Side-chain substitutions in a minibinder against a methyltransferase-like protein

The target was a methyltransferase-like protein from Pseudomonadota, possibly a single domain of it. Its site was formed mostly by helices and loops and mixed aromatic side chains with charged ones.

Target sequence: MTCPVCESGELQSFQRVKDTVYSRCPVCEATVMDPAHWLTPEQEREIYDLHDNHPDDPGYRRFLSKLTVPLLERLPEGAHGLDFGCGPGPALARMMEAAGMSVSLYDPFFHPEPTALDQCYDFVTCTEVVEHLHRPHEVFLELNRLLKPGGLLGVMTCFQNDDSKFANWHYRRDPTHVVFYREATMAWLADSLEWTMEVPVKDVVLFRKP

The starting binder, with 70 residues in three helices: PEGMNPQEQLPYYRKNWLKLMGMVRIMGDPEIEDVMDEISLAIEEDDADRLAKLMERLNRLVAEHRRRHQ

A model of the two together, with the target as the first chain:
Amino acid sequence: MTCPVCESGELQSFQRVKDTVYSRCPVCEATVMDPAHWLTPEQEREIYDLHDNHPDDPGYRRFLSKLTVPLLERLPEGAHGLDFGCGPGPALARMMEAAGMSVSLYDPFFHPEPTALDQCYDFVTCTEVVEHLHRPHEVFLELNRLLKPGGLLGVMTCFQNDDSKFANWHYRRDPTHVVFYREATMAWLADSLEWTMEVPVKDVVLFRKP
Amino acid sequence: PEGMNPQEQLPYYRKNWLKLMGMVRIMGDPEIEDVMDEISLAIEEDDADRLAKLMERLNRLVAEHRRRHQ
């Protein structure tokens, strides 16, 4: 099976955890749950409803600030962005708007209007999304198209960094988490799209389109 | 919640495990995340006594985290 992240490597056997099969790409180092285990959109939506955080919760806002703080430090005043995969509660968008930005919303389940995808943005945020993507290569190409030249993409996901702990890792156990990313995976994506990249804090990547 | 013995805690946290994982993710504390890995394993192994001890440890760590971050 070709790696869904890079579309350049052939997935190799990595681990079987109980009945769930995981593969590793030798090119971009992504870890991929075998598609036979992937949930339907309806099953995923039911689980996403269980994960919802209140947009006003101070802990959740502090979590999102790991992305919004370094992103805001790099944006001009009044920048216009897209929160891609925003979920049902627009906490990130509200935080960015309070800082003087404007934010469009897109989520295939909760804000599905395609007109948000018909324009280009100064920045795009993608928090707790990429691990759910069935076609991450195509989505990263779309994120590139959505960025203006000089635009910033902020991605937040829990990096997979210790193979010896993978089987017992709680993050792996979520049935909607189908792809796991290493910093090397993000570096591969940046190189392939000619983006520059930095990791300002754990689990946050900022990409810049030149 | 309060008052549950270990045999009552196991089915409760098995049902509510994803909500617990979401809370742990938001806190972003490495020690809390490590305990969550142990909790996930105790649930998978049906080890109610170990789960009860791990939940006591988790609750202490969460309380400490909240004091630091108010």
């Amino acid at each position: 099976m070709t790696c869904p992240v890079c579309e350049s490597g052939e997935l190799q056997s990595f681990q079987r955890v109980k009945d769930t099969v995981y593969s590793r790409c030798p090119v971009c180092e992504a870890t991929v749950m075998d598609p036979a285990h992937w949930l339907t959109p309806e099953q995923e939506r039911e689980i996403y409803d269980l994960h919802d955080n209140h947009p006003d919760d101070p802990g959740y806002r502090r979590f999102l600030s790991k992305l919004t703080v370094p992103l805001l430090e790099r944006l001009p005043e009044g920048a216009h962005g897209l929160d891609f995969g925003c979920g049902p509660g627009p906490a990130l968008a509200r935080m960015m708007e309070a800082a003087g930005m404007s934010v469009s919303l897109y989520d295939p389940f909760f804000h599905p209007e395609p007109t948000a995808l018909d324009q280009c943005y100064d920045f795009v945020t993608c928090t707790e999304v990429v691990e759910h993507l069935h076609r991450p290569h195509e989505v990263f190409l779309e994120l590139n198209r959505l960025l203006k030249p000089g635009g910033l993409l902020g991605v937040m996901t829990c990096f997979q960094n210790d193979d010896s702990k993978f089987a017992n890792w709680h993050y792996r156990r979520d049935p909607t988490h189908v792809v796991f990313y290493r910093e090397a995976t993000m570096a591969w994506l940046a190189d392939s799209l000619e983006w520059t990249m930095e990791v300002p804090v754990k689990d946050v990547v900022l990409f810049r389109k030149p | 919640p309060e008052g549950m013995n270990p045999q009552e805690q196991l089915p409760y946290y098995r049902k509510n495990w994803l909500k617990l994982m979401g809370m742990v993710r938001i806190m972003g504390d490495p020690e809390i995340e490590d305990v969550m890995d142990e909790i996930s394993l105790a649930i998978e192994e049906d080890d109610a006594d170990r789960l009860a001890k791990l939940m006591e440890r988790l609750n202490r760590l969460v309380a400490e985290h909240r004091r630091r971050h108010q």

All structures and outcomes described here were computed from models of the interface, and none was measured. Each trial altered the best design so far, called the parent, and was compared with it.

1. The first trial made W17->N/D37->Q. Binder W17, on helix 1, lay against target R173, while D37, on helix 2, touched target W169 and hydrogen-bonded to the backbone and side chain of H170. In the prediction, the pair appeared to compromise binding severely. The variant could not be placed reliably on the target, and the effects of the two substitutions could not be separated.

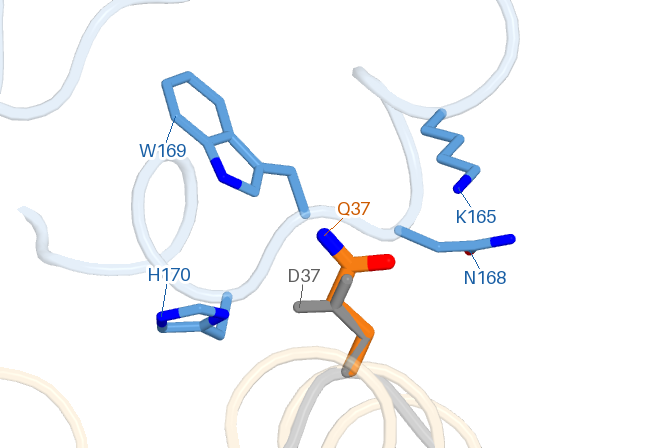
D37->Q, overlaid on the parent's pose near target K165, N168, W169 and H170, with the old side chain gray, the new one orange and target residues blue. These views use one predicted model apiece and draw its polar contacts as dashes; the discussion ignores those that don't recur across predictions.

2. K19->I/I26->Q changed two helix 1 residues, the first touching target L50 and the second target G59 and Y60. Carrying both, the binder was impaired in predicted binding. I19 only grazed L50, and Q26 lay against target Y60 and F63. Either the weakened contact or a polar amide beside aromatic rings may have been responsible.

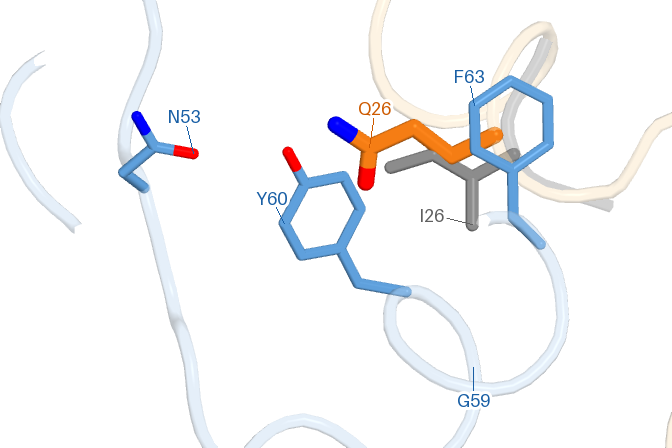
I26->Q beside target N53, G59, Y60 and F63.

3. S40->E replaced a helix 2 serine that rested against target R173. With this substitution, the complex was expected to be far less stable. No dependable binding arrangement emerged. Although glutamate can pair with arginine, there may have been too little room for the longer side chain.

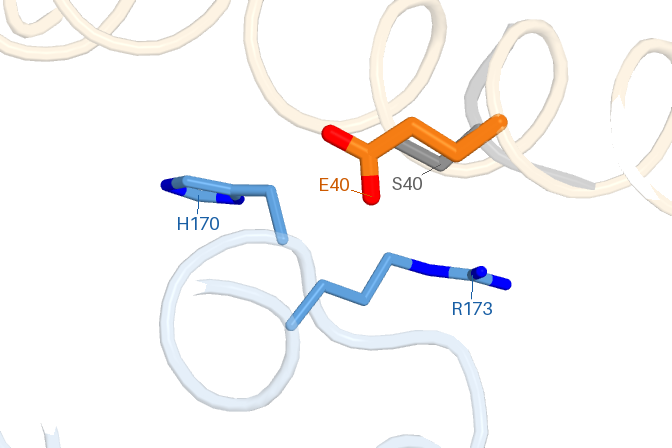
S40->E beside target H170 and R173.

4. W17->Q exchanged the binder tryptophan lying on target R173 for a smaller, flexible amide. The binder was predicted to bind much better, and the variant became the parent. Q17 made little contact with R173, which now met binder M21. Removing the bulky indole may have let the helix settle more comfortably.

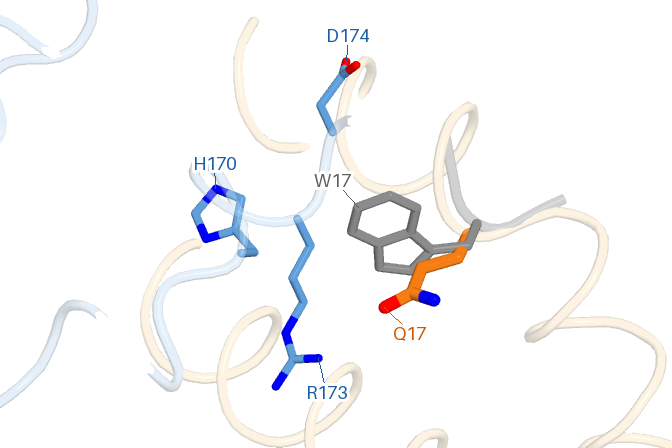
W17->Q with target H170, R173 and D174.

5. V24->Y/E33->H altered a binder valine that grazed target H170 and a glutamate that touched H170 and formed a salt bridge with target K202. The variant was dropped, its computed binding being far worse. Its position on the target was uncertain. Two new rings near H170 might have crowded the site, but neither was tested alone.

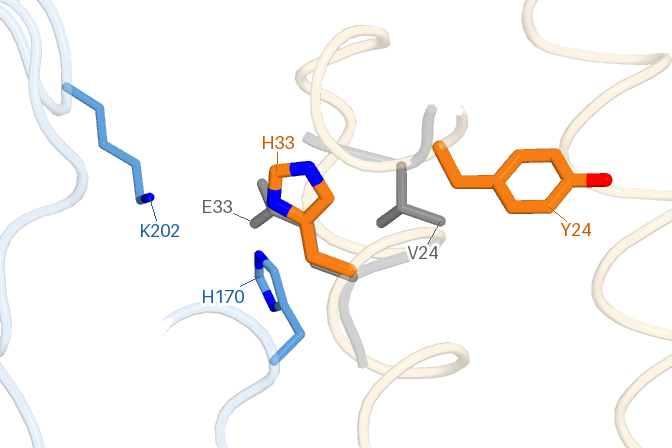
V24->Y and E33->H near target H170 and K202.

6. E33->G removed the same binder side chain that reached target H170 and K202. The substitution appeared neutral for predicted binding, and the parent was retained. G33 scarcely met H170, and the salt bridge was gone, but binder R25 also no longer lay close to the like charge of K202. The bridge may have contributed little, or the two changes may have cancelled.

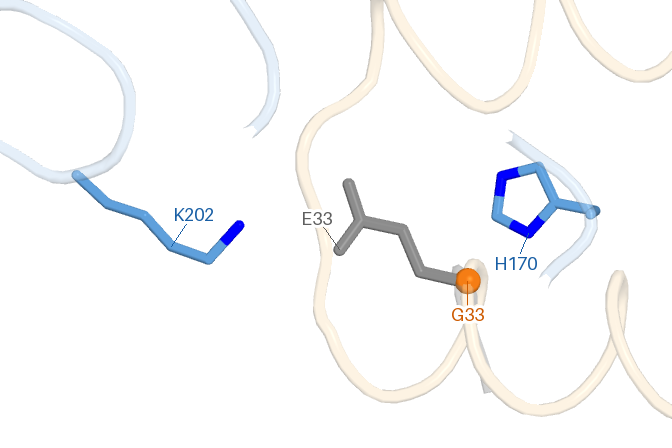
E33->G near target H170 and K202.

7. E33->F/L41->H again replaced the glutamate bridging to target K202, along with a helix 2 leucine that brushed target N168 and R173. Relative to the parent, the binder was greatly impaired in modelled binding. No reliable complex was obtained. Since glycine had been tolerated at position 33, added bulk or the change at 41 seemed a likelier cause than the missing charge.

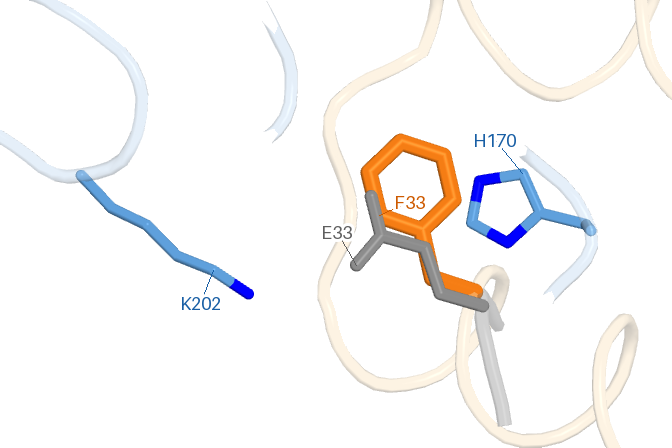
E33->F near target H170 and K202.

8. Q17->F/G22->R changed two helix 1 residues in faint contact with target R173 and H51, respectively. The complex was predicted to be more stable, and both substitutions passed into the parent. F17 lay against R173 and R22 against H51. Binder S40 gained contact with target H170 and a hydrogen bond to R173, while binder M21 left R173. Arginine often stacks well on aromatic rings, so either new pairing could have helped.

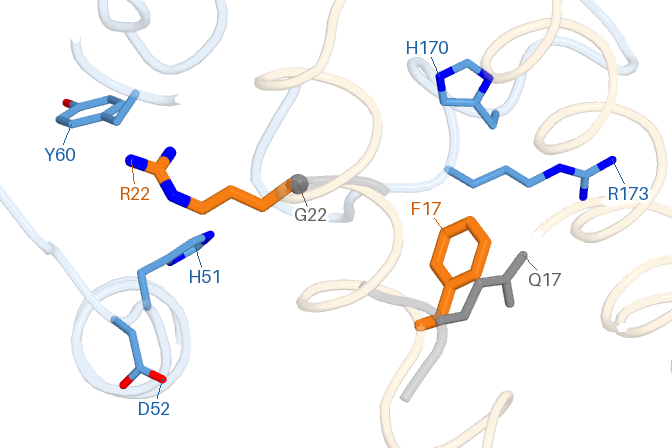
Q17->F and G22->R with target H51, D52, Y60, H170 and R173.

9. P11->A/S40->G replaced a helix 1 proline with no lasting target contact and the serine that touched target H170 and hydrogen-bonded to R173. The binder was expected to bind better, and the pair was carried forward. A11 made no consistent contact either, and G40 only brushed R173, so the contacts did not explain the gain. Glycine may have allowed a closer approach, or alanine may have steadied the helix.

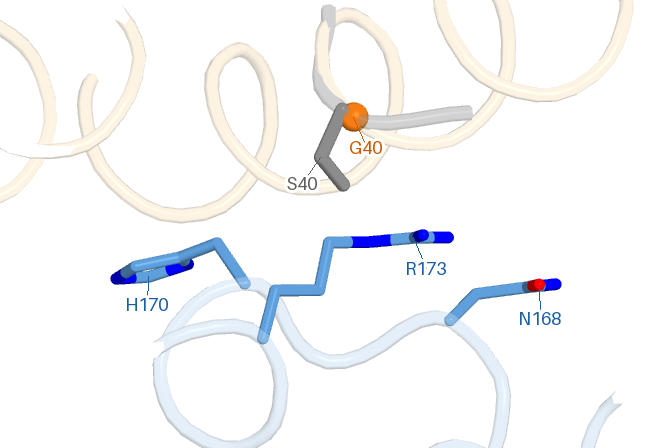
S40->G beside target N168, H170 and R173.

10. R25->Y/D37->L removed two binder charges. R25 touched target F63, C158 and D203 and formed salt bridges with E128 and D203; D37 touched target N168 and W169 and hydrogen-bonded to H170. The variant was discarded, with far worse predicted binding. Y25 met target F63, C158 and Y171, and L37 met target K165, N168 and W169. These contacts probably could not replace the lost polar bonds, even though binder R22 now paired with E128.

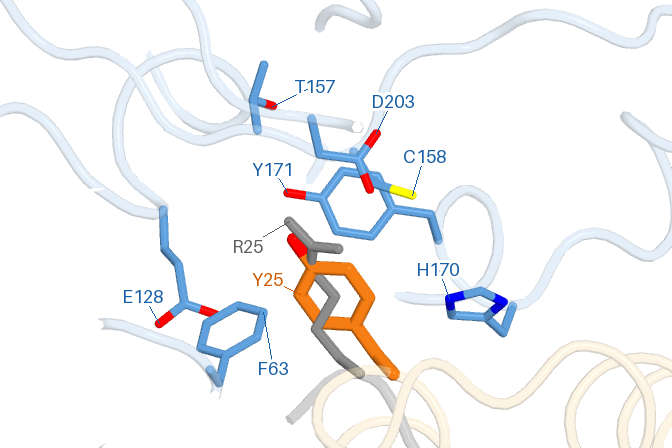
R25->Y among target F63, E128, T157, C158, H170, Y171 and D203.

11. K19->V/G40->L changed the binder lysine on target L50 and the glycine just reaching target R173. Together they appeared to weaken modelled binding greatly. V19 had no persistent contact, while L40 pressed against target H170 and R173. Binder F17 lost R173, and binder M21 shifted from H170 to R173. This suggested crowding at position 40, consistent with trial 3, although the valine may have shared the blame.

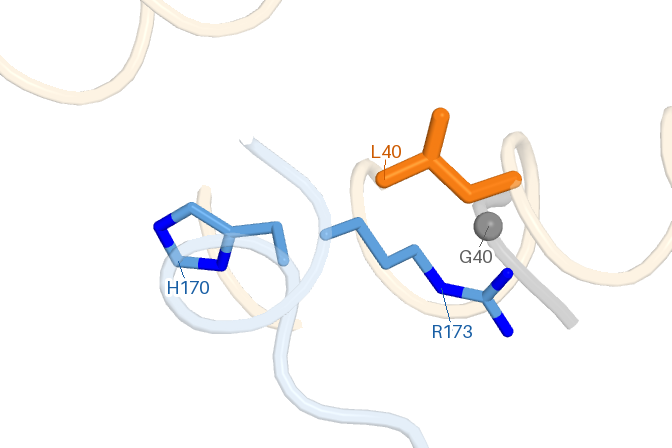
G40->L beside target H170 and R173.

12. D37->L was next made alone, replacing the binder aspartate hydrogen-bonded to target H170. Carrying it, the binder was severely impaired in computed binding. Leucine lay against target K165, N168 and W169, and binder D34 gained a salt bridge to K165, but the bonds to H170 were lost. This position seemed to need a well-placed hydrogen-bond acceptor, and the substitution could by itself have accounted for trial 10.

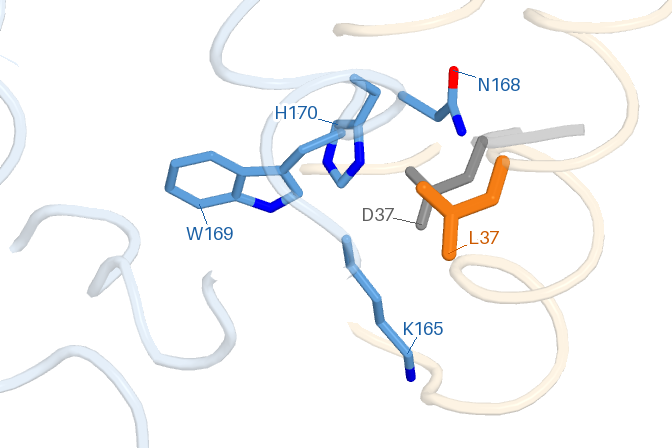
D37->L with target K165, N168, W169 and H170.

13. I26->F/M36->N altered the binder isoleucine on target Y60 and F63 and a helix 2 methionine on target H170. With both, the complex was expected to be much less stable. The new residues kept the same partners, but binder L18 lost target I47, and binder R25 shifted its packing from target D203 to E128 and Y171. The larger ring may have displaced helix 1, or asparagine may have covered H170 less well.

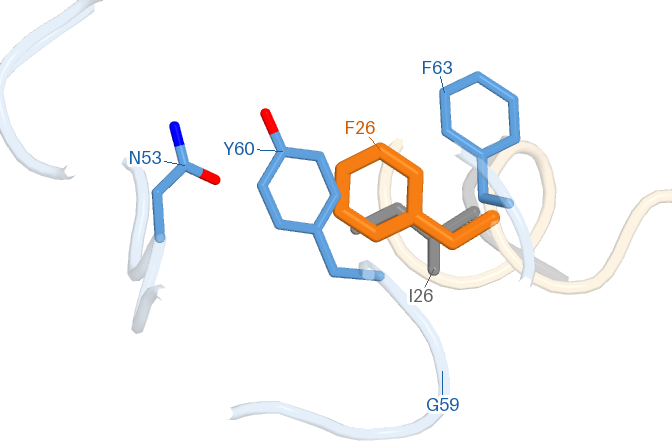
I26->F beside target N53, G59, Y60 and F63.

14. L18->F/I26->Q changed a binder leucine touching target I47, D174 and P175, plus the isoleucine on target Y60 and F63. The binder was predicted to bind worse. F18 traded I47 for target R173, while Q26 kept both aromatic neighbours. I26->Q had also featured in the loss in trial 2, suggesting a preference for a nonpolar residue, though neither trial isolated it.

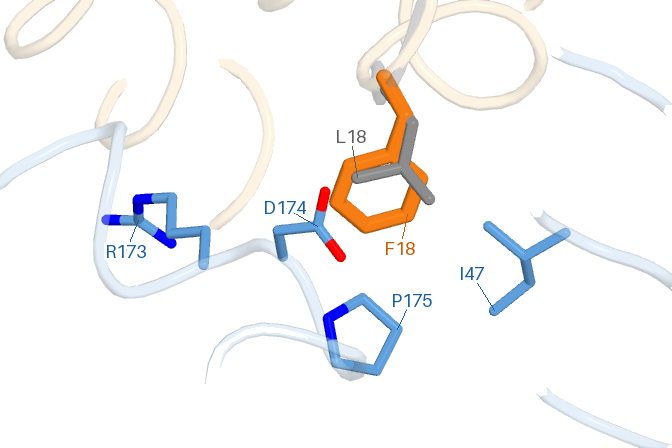
L18->F with target I47, R173, D174 and P175.

15. L18->D/L41->S replaced two binder leucines, one on target I47, D174 and P175 and the other on target N168. The variant was set aside, as its modelled binding was far weaker. D18 merely brushed target H51, and S41 only skimmed N168 and R173. Lost nonpolar contact, perhaps with repulsion between binder D18 and target D174, was a plausible cause.

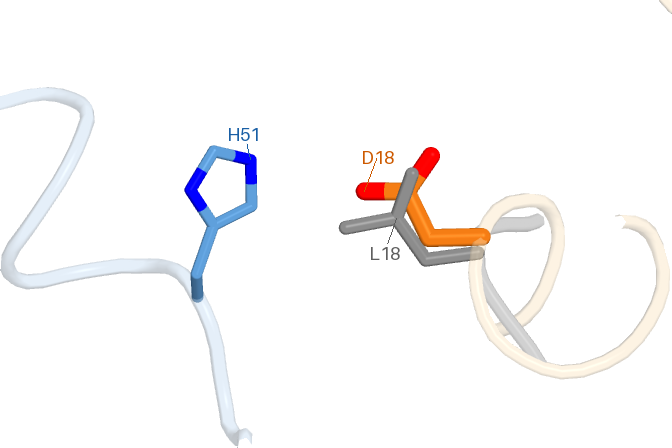
L18->D near target H51, with the parent overlaid on the variant's pose.

16. F17->W returned tryptophan to the binder position where phenylalanine lay on target R173. The substitution appeared to compromise predicted binding, and the parent stood. W17 kept R173 and also reached target H170. As in trial 4, the indole seemed too large for this spot, despite touching more of the target.

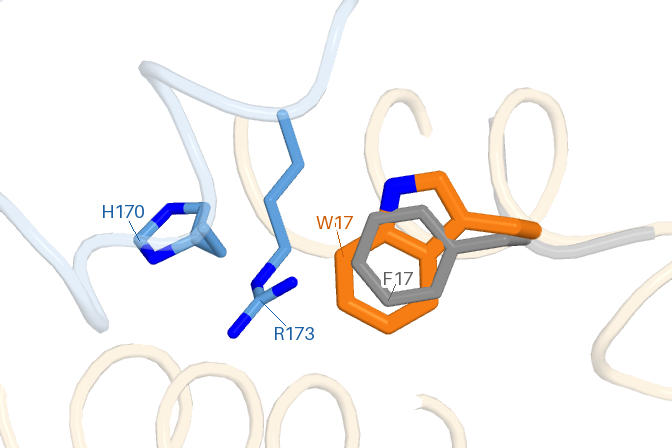
F17->W beside target H170 and R173.

The best design came from trial 9. It differed from the start by P11->A/W17->F/G22->R/S40->G and was predicted to bind far better, with a confidently modelled interface.

Final sequence: PEGMNPQEQLAYYRKNFLKLMRMVRIMGDPEIEDVMDEIGLAIEEDDADRLAKLMERLNRLVAEHRRRHQ

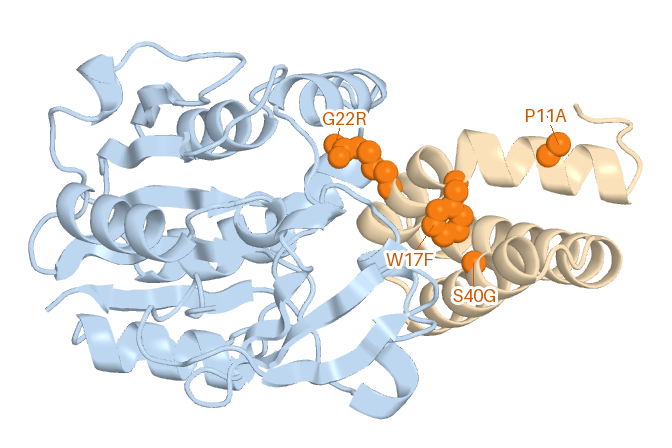
The final complex, with the target pale blue, the binder pale orange and side chains that differ from the start as orange spheres.

The predictions favored an interface carried by binder helices 1 and 2, much of it gathered around target H170 and R173. Single substitutions gave the clearest guidance. Binder position 37 favored aspartate, hydrogen-bonded to H170, over leucine. Position 17 favored glutamine or phenylalanine over tryptophan. Position 40 favored serine over glutamate, and paired trials with glycine and leucine likewise pointed to a very small residue.

Other preferences rested on paired substitutions and were less certain. On the binder, the predictions favored aliphatic L18 and I26 against the target's I47/P175 and Y60/F63 patches, and the long side chains of K19, R22 and M36 against target L50, H51 and H170, respectively. They also favored keeping binder R25 bridged to target E128 and D203, and binder L41 beside target N168. Binder E33 could be given up for glycine, but variants with a ring there fared badly. The changes to avoid were added bulk near target H170 and R173, polar replacements for the nonpolar contacts, and loss of the hydrogen bonds from binder position 37.